Mutating a minibinder against a Nocardia ArsR family regulator

The target is an ArsR family transcriptional regulator from Nocardia.

Target sequence: MPELSELLASLPRLKLVAFLEGCGEAEFGVIARLCELNKSTMSKAMTVLEDAGYVSVRKGYAGRRPKTWLALTDSGRRAYREHLAALTALTQSAQQNFAQMQPTPDGT

Starting binder sequence: QMTLDELIDKFAKAKDEKEKIEAVKQYLRENGASPSDSEAILQLAEVVALVKKIRKARKKKKQ

Folding the sequences together gives this model.
């Protein structure tokens, strides 16, 4: 059974990784804007994911402005896919639990 | 301007993948995002929708 990641249970971290799975590499400001993460929250998530080896960080410039690009590592992509599979399995279990919550007729 | 929460709501109400893709296109247009961001936004919306669904189901267990 796929296992949930404690690290990816954080919604900001999960948003960041999901976004990068869909695009490969993206600029810090683009990710923060489209995932609706403020700069502080985004920076903390980036640091945790980089320290875990899930995200690589590339620094450079656009003209004279410093820019930061993020990409998933192979390890990060594998961790995300396992976490996503575990979330999917939980939705299937939740649906079955709701069906079992309905009262049965007395004859059963 | 379309928010991420509104995008997630549209995902929850979508009948098929076509409606999800149209919601992503609307989000792109309203947020000044490139068409190349479409898959990233789709992934984002899908995973957040799953998390919201699980959280909702767990709250109902207490009732």
């Amino acid at each position: 059974m796929p296992e949930l990641s404690e690290l990816l249970a954080s919604l900001p971290r999960l948003k960041l990784v999901a976004f990068l799975e869909g695009c490969g590499e993206a600029e810090f400001g683009v990710i923060a804007r489209l995932c609706e993460l403020n700069k502080s929250t985004m920076s903390k998530a980036m640091t945790v994911l980089e320290d875990a080896g899930y995200v690589s960080v590339r620094k450079g410039y656009a003209g004279r402005r410093p820019k930061t690009w993020l990409a998933l590592t192979d390890s990060g992509r594998r961790a995300y896919r396992e976490h996503l599979a575990a979330l999917t399995a939980l939705t299937q279990s939740a649906q079955q639990n709701f069906a079992q919550m309905q009262p049965t007729p007395d004859g059963t | 301007q379309m928010t991420l929460d509104e995008l997630i709501d549209k995902f929850a109400k979508a009948k098929d993948e076509k409606e999800k893709i149209e919601a992503v296109k609307q989000y792109l247009r309203e947020n000044g995002a490139s068409p190349s961001d479409s898959e990233a936004i789709l992934q984002l919306a899908e995973v957040v929708a799953l998390v919201k669904k699980i959280r909702k189901a767990r709250k109902k267990k207490k009732q």

Every structure and outcome here is a computed prediction, not a measurement.

1. Problem: Binder Leu4, in helix 1, rests against target Glu36 and shares a backbone hydrogen bond with it. Is mutating leucine 4 to tyrosine expected to keep, gain or lose binding? Solution: Likely to lose binding, by a wide margin. The variant cannot be placed reliably on the target, so its contacts are unknown. The aromatic ring may be too bulky for this spot.

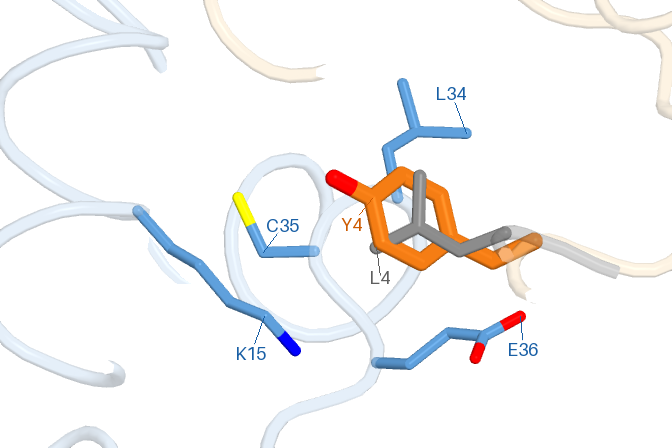
Leucine 4 (gray) to tyrosine (orange), overlaid on the parent pose, with target Lys15, Leu34, Cys35 and Glu36 (blue). The close-ups each come from a single predicted structure, whose polar contacts are dashed; the text goes by what most predictions agree on, which may be fewer bonds.

2. Problem: The same neighbor of target Glu36 is shortened, leucine 4 to alanine. Where does this variant land relative to the parent sequence? Solution: Far below it in predicted binding, again without a dependable pose. Alanine can still form backbone hydrogen bonds, which suggests that the leucine side chain itself matters.

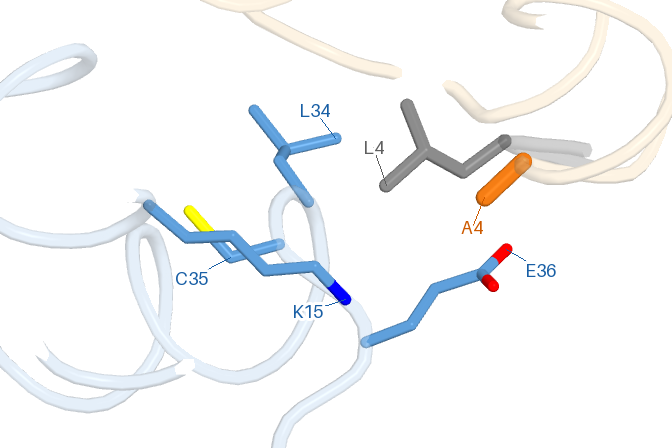
Leucine 4 to alanine, overlaid on the parent pose, with target Lys15, Leu34, Cys35 and Glu36.

3. Problem: Ala33, in a binder loop, touches target Leu34. Is alanine 33 to tryptophan a neutral change for binding? Solution: No, it is predicted to be very detrimental. No trustworthy bound arrangement emerges, perhaps because the loop lies too close to the target to admit a large ring.

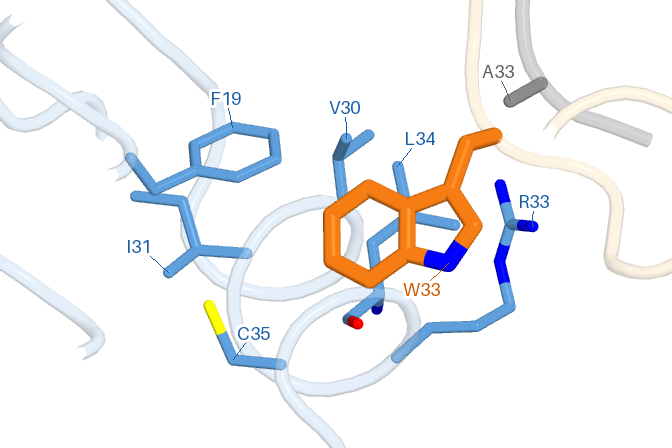
Alanine 33 to tryptophan, overlaid on the parent pose, with target Val30, Arg33 and Leu34.

4. Problem: Binder Leu44, in helix 3, sits against target Lys15 and Cys35. Does leucine 44 to methionine leave binding intact? Solution: No, it severely impairs predicted binding. Methionine meets the same residues, so the contacts do not explain the loss. A branched, less flexible side chain may fit better.

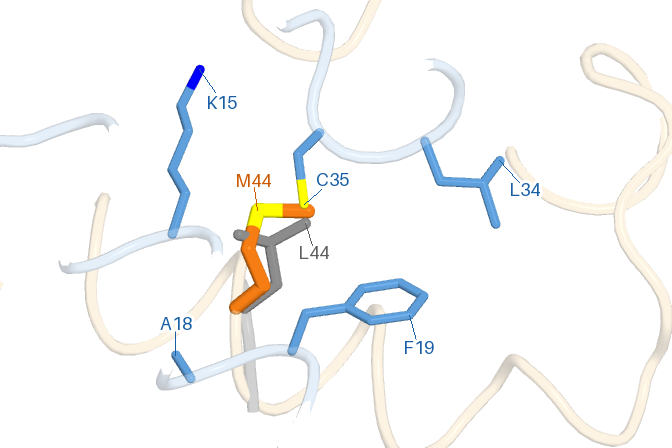
Leucine 44 to methionine, with target Lys15, Phe19 and Cys35.

5. Problem: Binder Glu39, in helix 3, lies over target Gly22. Should glutamate 39 to threonine keep, gain or lose binding? Solution: It is predicted to lose a great deal. Threonine only grazes Gly22, the binder shifts, and its Val48 leaves target Lys15. Glycine has no side chain to meet a partner halfway, so a short residue may lack the necessary reach.

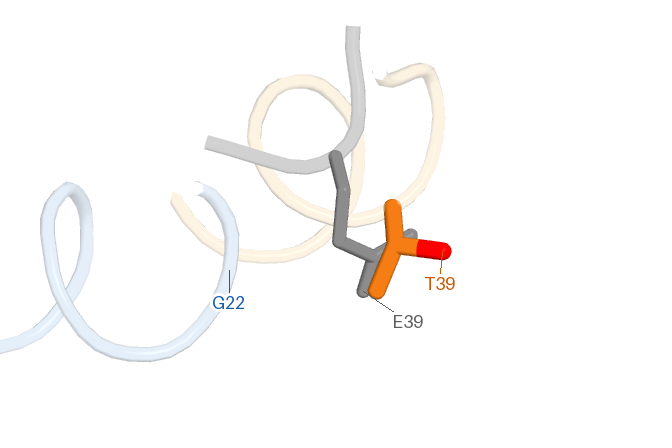
Glutamate 39 to threonine, with target Gly22.

6. Problem: The binder residue covering target Gly22 now reverses its charge, glutamate 39 to arginine. Where does the variant stand against the parent sequence? Solution: Above it in predicted binding, and it becomes the new parent sequence. Arginine keeps the Gly22 contact, while binder Val51 gains one with target Leu87. Its long chain plausibly covers the exposed helix surface well. Charge may contribute, although no salt bridge appears.

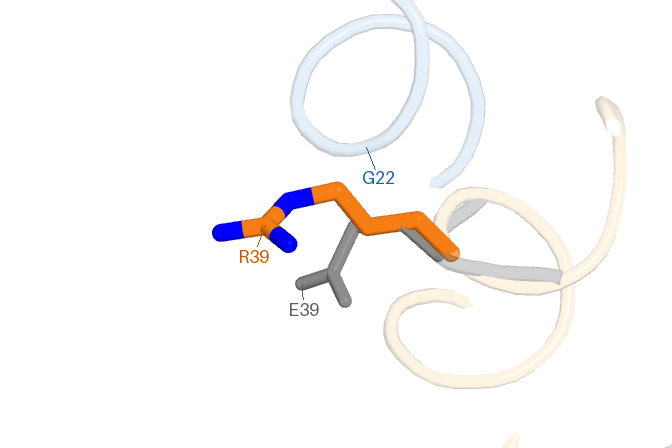
Glutamate 39 to arginine, with target Gly22.

7. Problem: Binder Asn31, in helix 2, makes a backbone hydrogen bond with target Arg33. Is asparagine 31 to leucine neutral as far as binding goes? Solution: No, the computed effect is strongly detrimental. Leucine keeps the bond and touches target Leu34, but binder Ala33 loses its own contact with Leu34. The branched, nonpolar side chain may displace the neighboring binder loop.

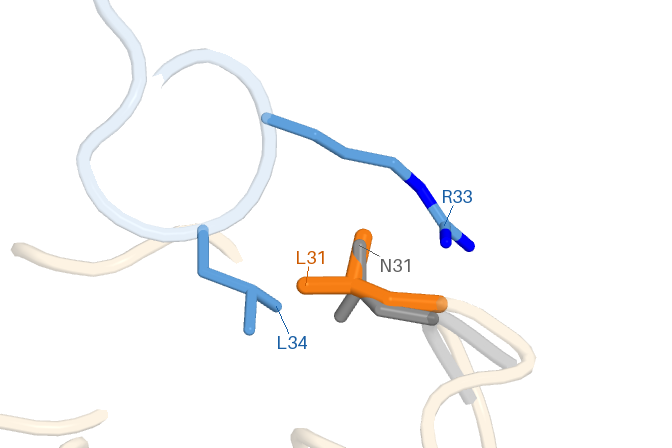
Asparagine 31 to leucine, with target Arg33 and Leu34.

8. Problem: Binder Ile54, in helix 3, nestles against target Leu87, Leu90 and Thr91. Does isoleucine 54 to leucine leave binding intact? Solution: Yes, predicted binding is essentially untouched, and the parent sequence stays. Leucine gives up Leu87 but holds Leu90 and Thr91, so this largely hydrophobic patch seems to accept either shape.

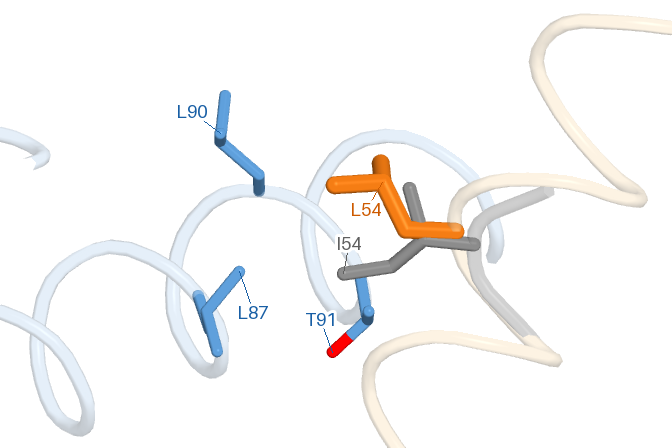
Isoleucine 54 to leucine, with target Leu87, Leu90 and Thr91.

9. Problem: Binder loop residue Asp37 touches target Leu34. In binder helix 3, Ala40 meets target Phe19, Gly22 and Cys23, and Leu50 meets target Leu87 and Thr91. Is combining aspartate 37 to tyrosine, alanine 40 to glycine and leucine 50 to isoleucine expected to keep, gain or lose binding? Solution: It is expected to gain binding, and all three mutations join the parent sequence. Tyr37 spreads across target Phe19, Cys23, Val30 and Leu34. Gly40 only skims the target, Ile50 retains just Leu87, and binder Val51 loses that same target leucine. Replacing a charge with an aromatic ring on a hydrophobic patch is the likeliest benefit, but no mutation is tested alone.

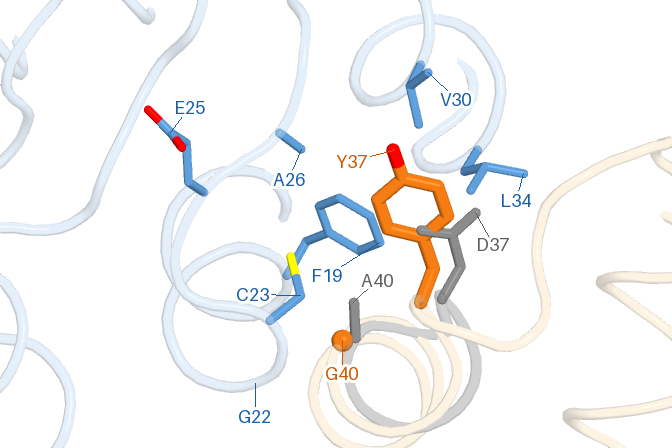
Aspartate 37 to tyrosine and alanine 40 to glycine, with target Phe19, Gly22, Cys23, Val30 and Leu34.

10. Problem: Binder Leu28, in helix 2, brushes target Leu34, while Ile50 and Lys53, in helix 3, touch target Leu87 and Thr91 respectively. Where does a variant with leucine 28 to phenylalanine, isoleucine 50 to leucine and lysine 53 to valine land relative to the parent sequence? Solution: Far below it in modelled binding. Phe28 finds no lasting partner, Leu50 meets Leu87 and Thr91, and Val53 keeps Thr91. Contacts form elsewhere with target Leu11, Glu21 and Cys35, but binder Asn31 loses its hydrogen bond to target Arg33, and binder Val47 leaves target Ala18. These losses may outweigh the gains, though no single mutation can be blamed.

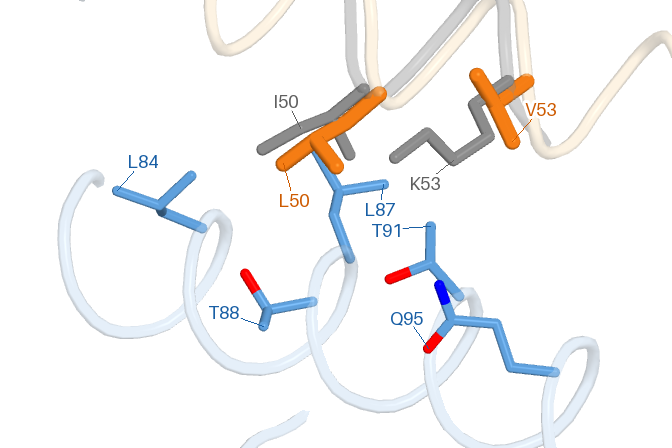
Isoleucine 50 to leucine and lysine 53 to valine, with target Leu84, Leu87 and Thr91.

11. Problem: Binder Lys61, near the end of helix 3, has no consistent contact with the target. Is lysine 61 to leucine a neutral change? Solution: Yes, it is predicted to be neutral, and it is not kept. Leucine reaches target Met101, while binder Val47 loses target Tyr80. The peripheral contact may be worth little, or the two changes may cancel.

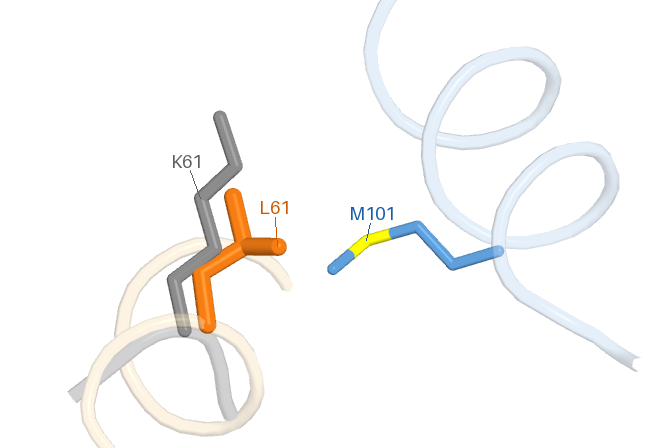
Lysine 61 to leucine, with target Met101.

12. Problem: Binder Leu4 engages target Glu36, binder Leu28 brushes target Leu34, and binder Gly40 skims target Ala18, Phe19, Gly22 and Cys23. Do leucine 4 to glutamate, leucine 28 to isoleucine and glycine 40 to aspartate together leave binding intact? Solution: No, predicted binding is badly impaired, and no reliable complex is found. Glu4 could repel target Glu36, and Asp40 could force a charge into a tight, nonpolar space, but the effects cannot be separated.

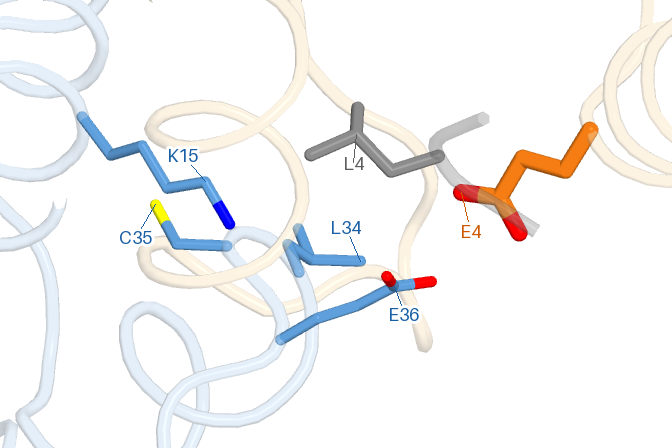
Leucine 4 to glutamate, overlaid on the parent pose, with target Lys15, Leu34, Cys35 and Glu36.

13. Problem: In binder helix 3, Arg39 covers target Gly22, Gly40 lies lightly beside it, and Val47 touches target Leu14, Ala18 and Tyr80. Should arginine 39 to lysine, glycine 40 to alanine and valine 47 to alanine together keep, gain or lose binding? Solution: They are predicted to keep it, and the parent sequence stands. Lys39 still covers Gly22, Ala40 meets target Phe19, Gly22 and Cys23, and Ala47 retains only Leu14. Binder Gln43 gains target Glu21, while binder Tyr37 loses Cys23. Lysine probably preserves the reach of arginine, and closer packing at position 40 may offset looser packing at 47.

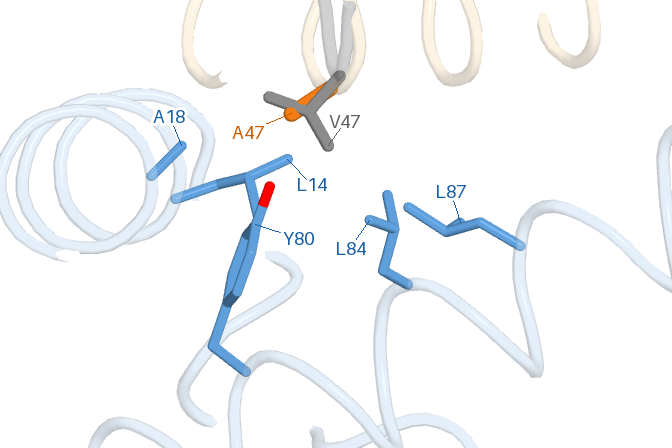
Valine 47 to alanine, with target Leu14, Ala18 and Tyr80.

14. Problem: Binder Leu4 still lies against target Glu36, with its backbone hydrogen bond. Where does leucine 4 to tryptophan place the variant relative to the parent sequence? Solution: Far below it in predicted binding. Tryptophan touches Glu36 without the hydrogen bond, and binder Tyr37 and Val47 lose target Cys23 and Tyr80 respectively. As with tyrosine here, a large ring may keep the binder from seating closely.

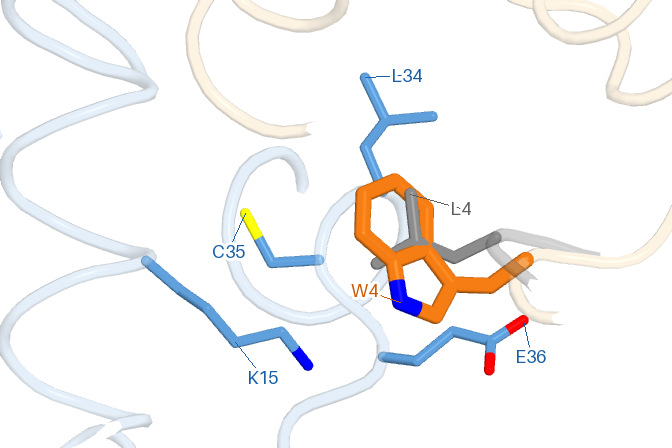
Leucine 4 to tryptophan, with target Lys15, Leu34, Cys35 and Glu36.

15. Problem: Binder Asn31 bonds to target Arg33 and touches Leu34 beside it, binder Leu44 meets target Lys15 and Cys35, and binder Ile50 meets target Leu87. Is the combination of asparagine 31 to arginine, leucine 44 to isoleucine and isoleucine 50 to leucine neutral for binding? Solution: Yes, it is computed to be neutral, and it is not carried forward. Arg31 keeps both interactions and adds a salt bridge with target Glu36. Ile44 trades Cys35 for target Ala18 and Phe19, and Leu50 adds target Thr91. Binder Leu4 gains target Lys15 and Cys35, and binder Gln43 gains target Glu21, but binder Val47 loses Ala18. The contacts do not explain why these additions bring no advantage.

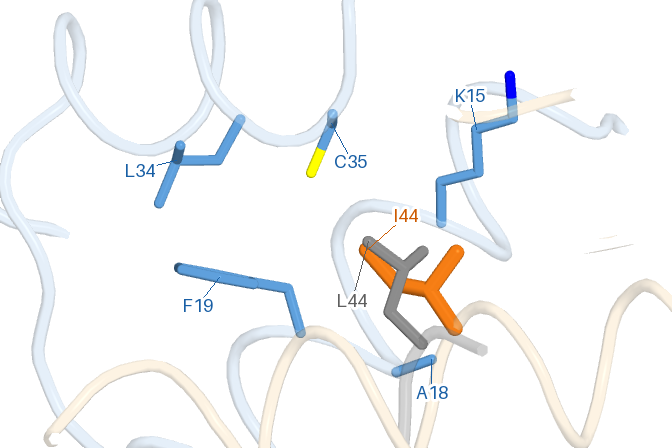
Leucine 44 to isoleucine, with target Lys15, Ala18, Phe19 and Cys35.

16. Problem: Binder Gln43, in helix 3, touches target Ala18 and Tyr80 and hydrogen bonds to the latter. Does glutamine 43 to lysine leave binding intact? Solution: Yes, modelled binding is essentially unchanged, and the mutation is not adopted. Lysine instead forms a salt bridge with target Glu21 and lies against target Gly22. One polar interaction apparently substitutes for another.

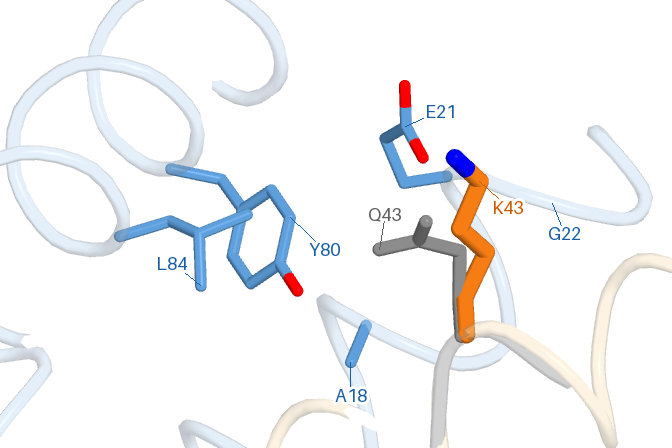
Glutamine 43 to lysine, with target Ala18, Glu21, Gly22 and Tyr80.

The best design overall is variant 9, which carries glutamate 39 to arginine, aspartate 37 to tyrosine, alanine 40 to glycine and leucine 50 to isoleucine. Its interface is modelled with confidence, and it is predicted to bind far better than the starting design.

Final binder sequence: QMTLDELIDKFAKAKDEKEKIEAVKQYLRENGASPSYSRGILQLAEVVAIVKKIRKARKKKKQ

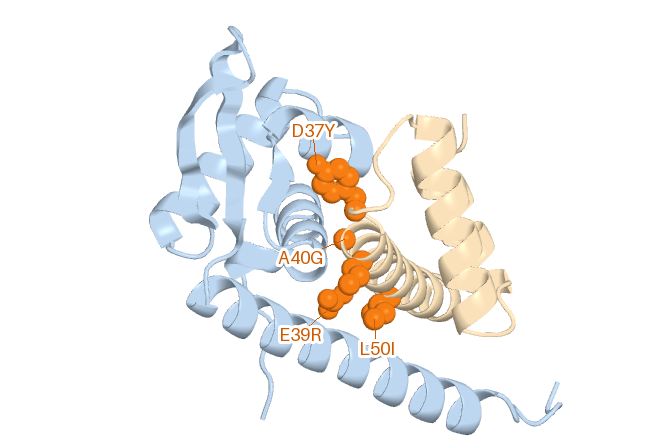
The final complex, with the target pale blue, the binder pale orange and side chains that differ from the start as orange spheres.

Around target Arg33 to Glu36, the predictions favor hydrogen bonds involving the backbone, made by binder Leu4, Tyr27 and Asn31. Binder position 4 prefers leucine to alanine or an aromatic ring, and position 33 prefers alanine to tryptophan. Position 31 appears to suit a polar residue, either asparagine or, alongside other mutations, arginine.

Around target Phe19 and Gly22, they favor a long, positive side chain at binder position 39 and, on the evidence of combined mutations, tyrosine at 37 and glycine or alanine at 40. Position 43 accepts glutamine or lysine. Farther along binder helix 3, branched hydrophobic residues at 44, 47, 48, 50 and 54 cover the target helices bearing Lys15 and Leu87, with some latitude at 47, 50 and 54.

The predictions argue against leucine at binder position 31, threonine at 39, methionine at 44 and, less certainly, acidic residues at 4 or 40. They also suggest that extra contacts or salt bridges need not improve a design, and that the hydrogen bonds to target Arg33 and Glu36 are worth preserving, since variants that lose either are expected to bind far worse.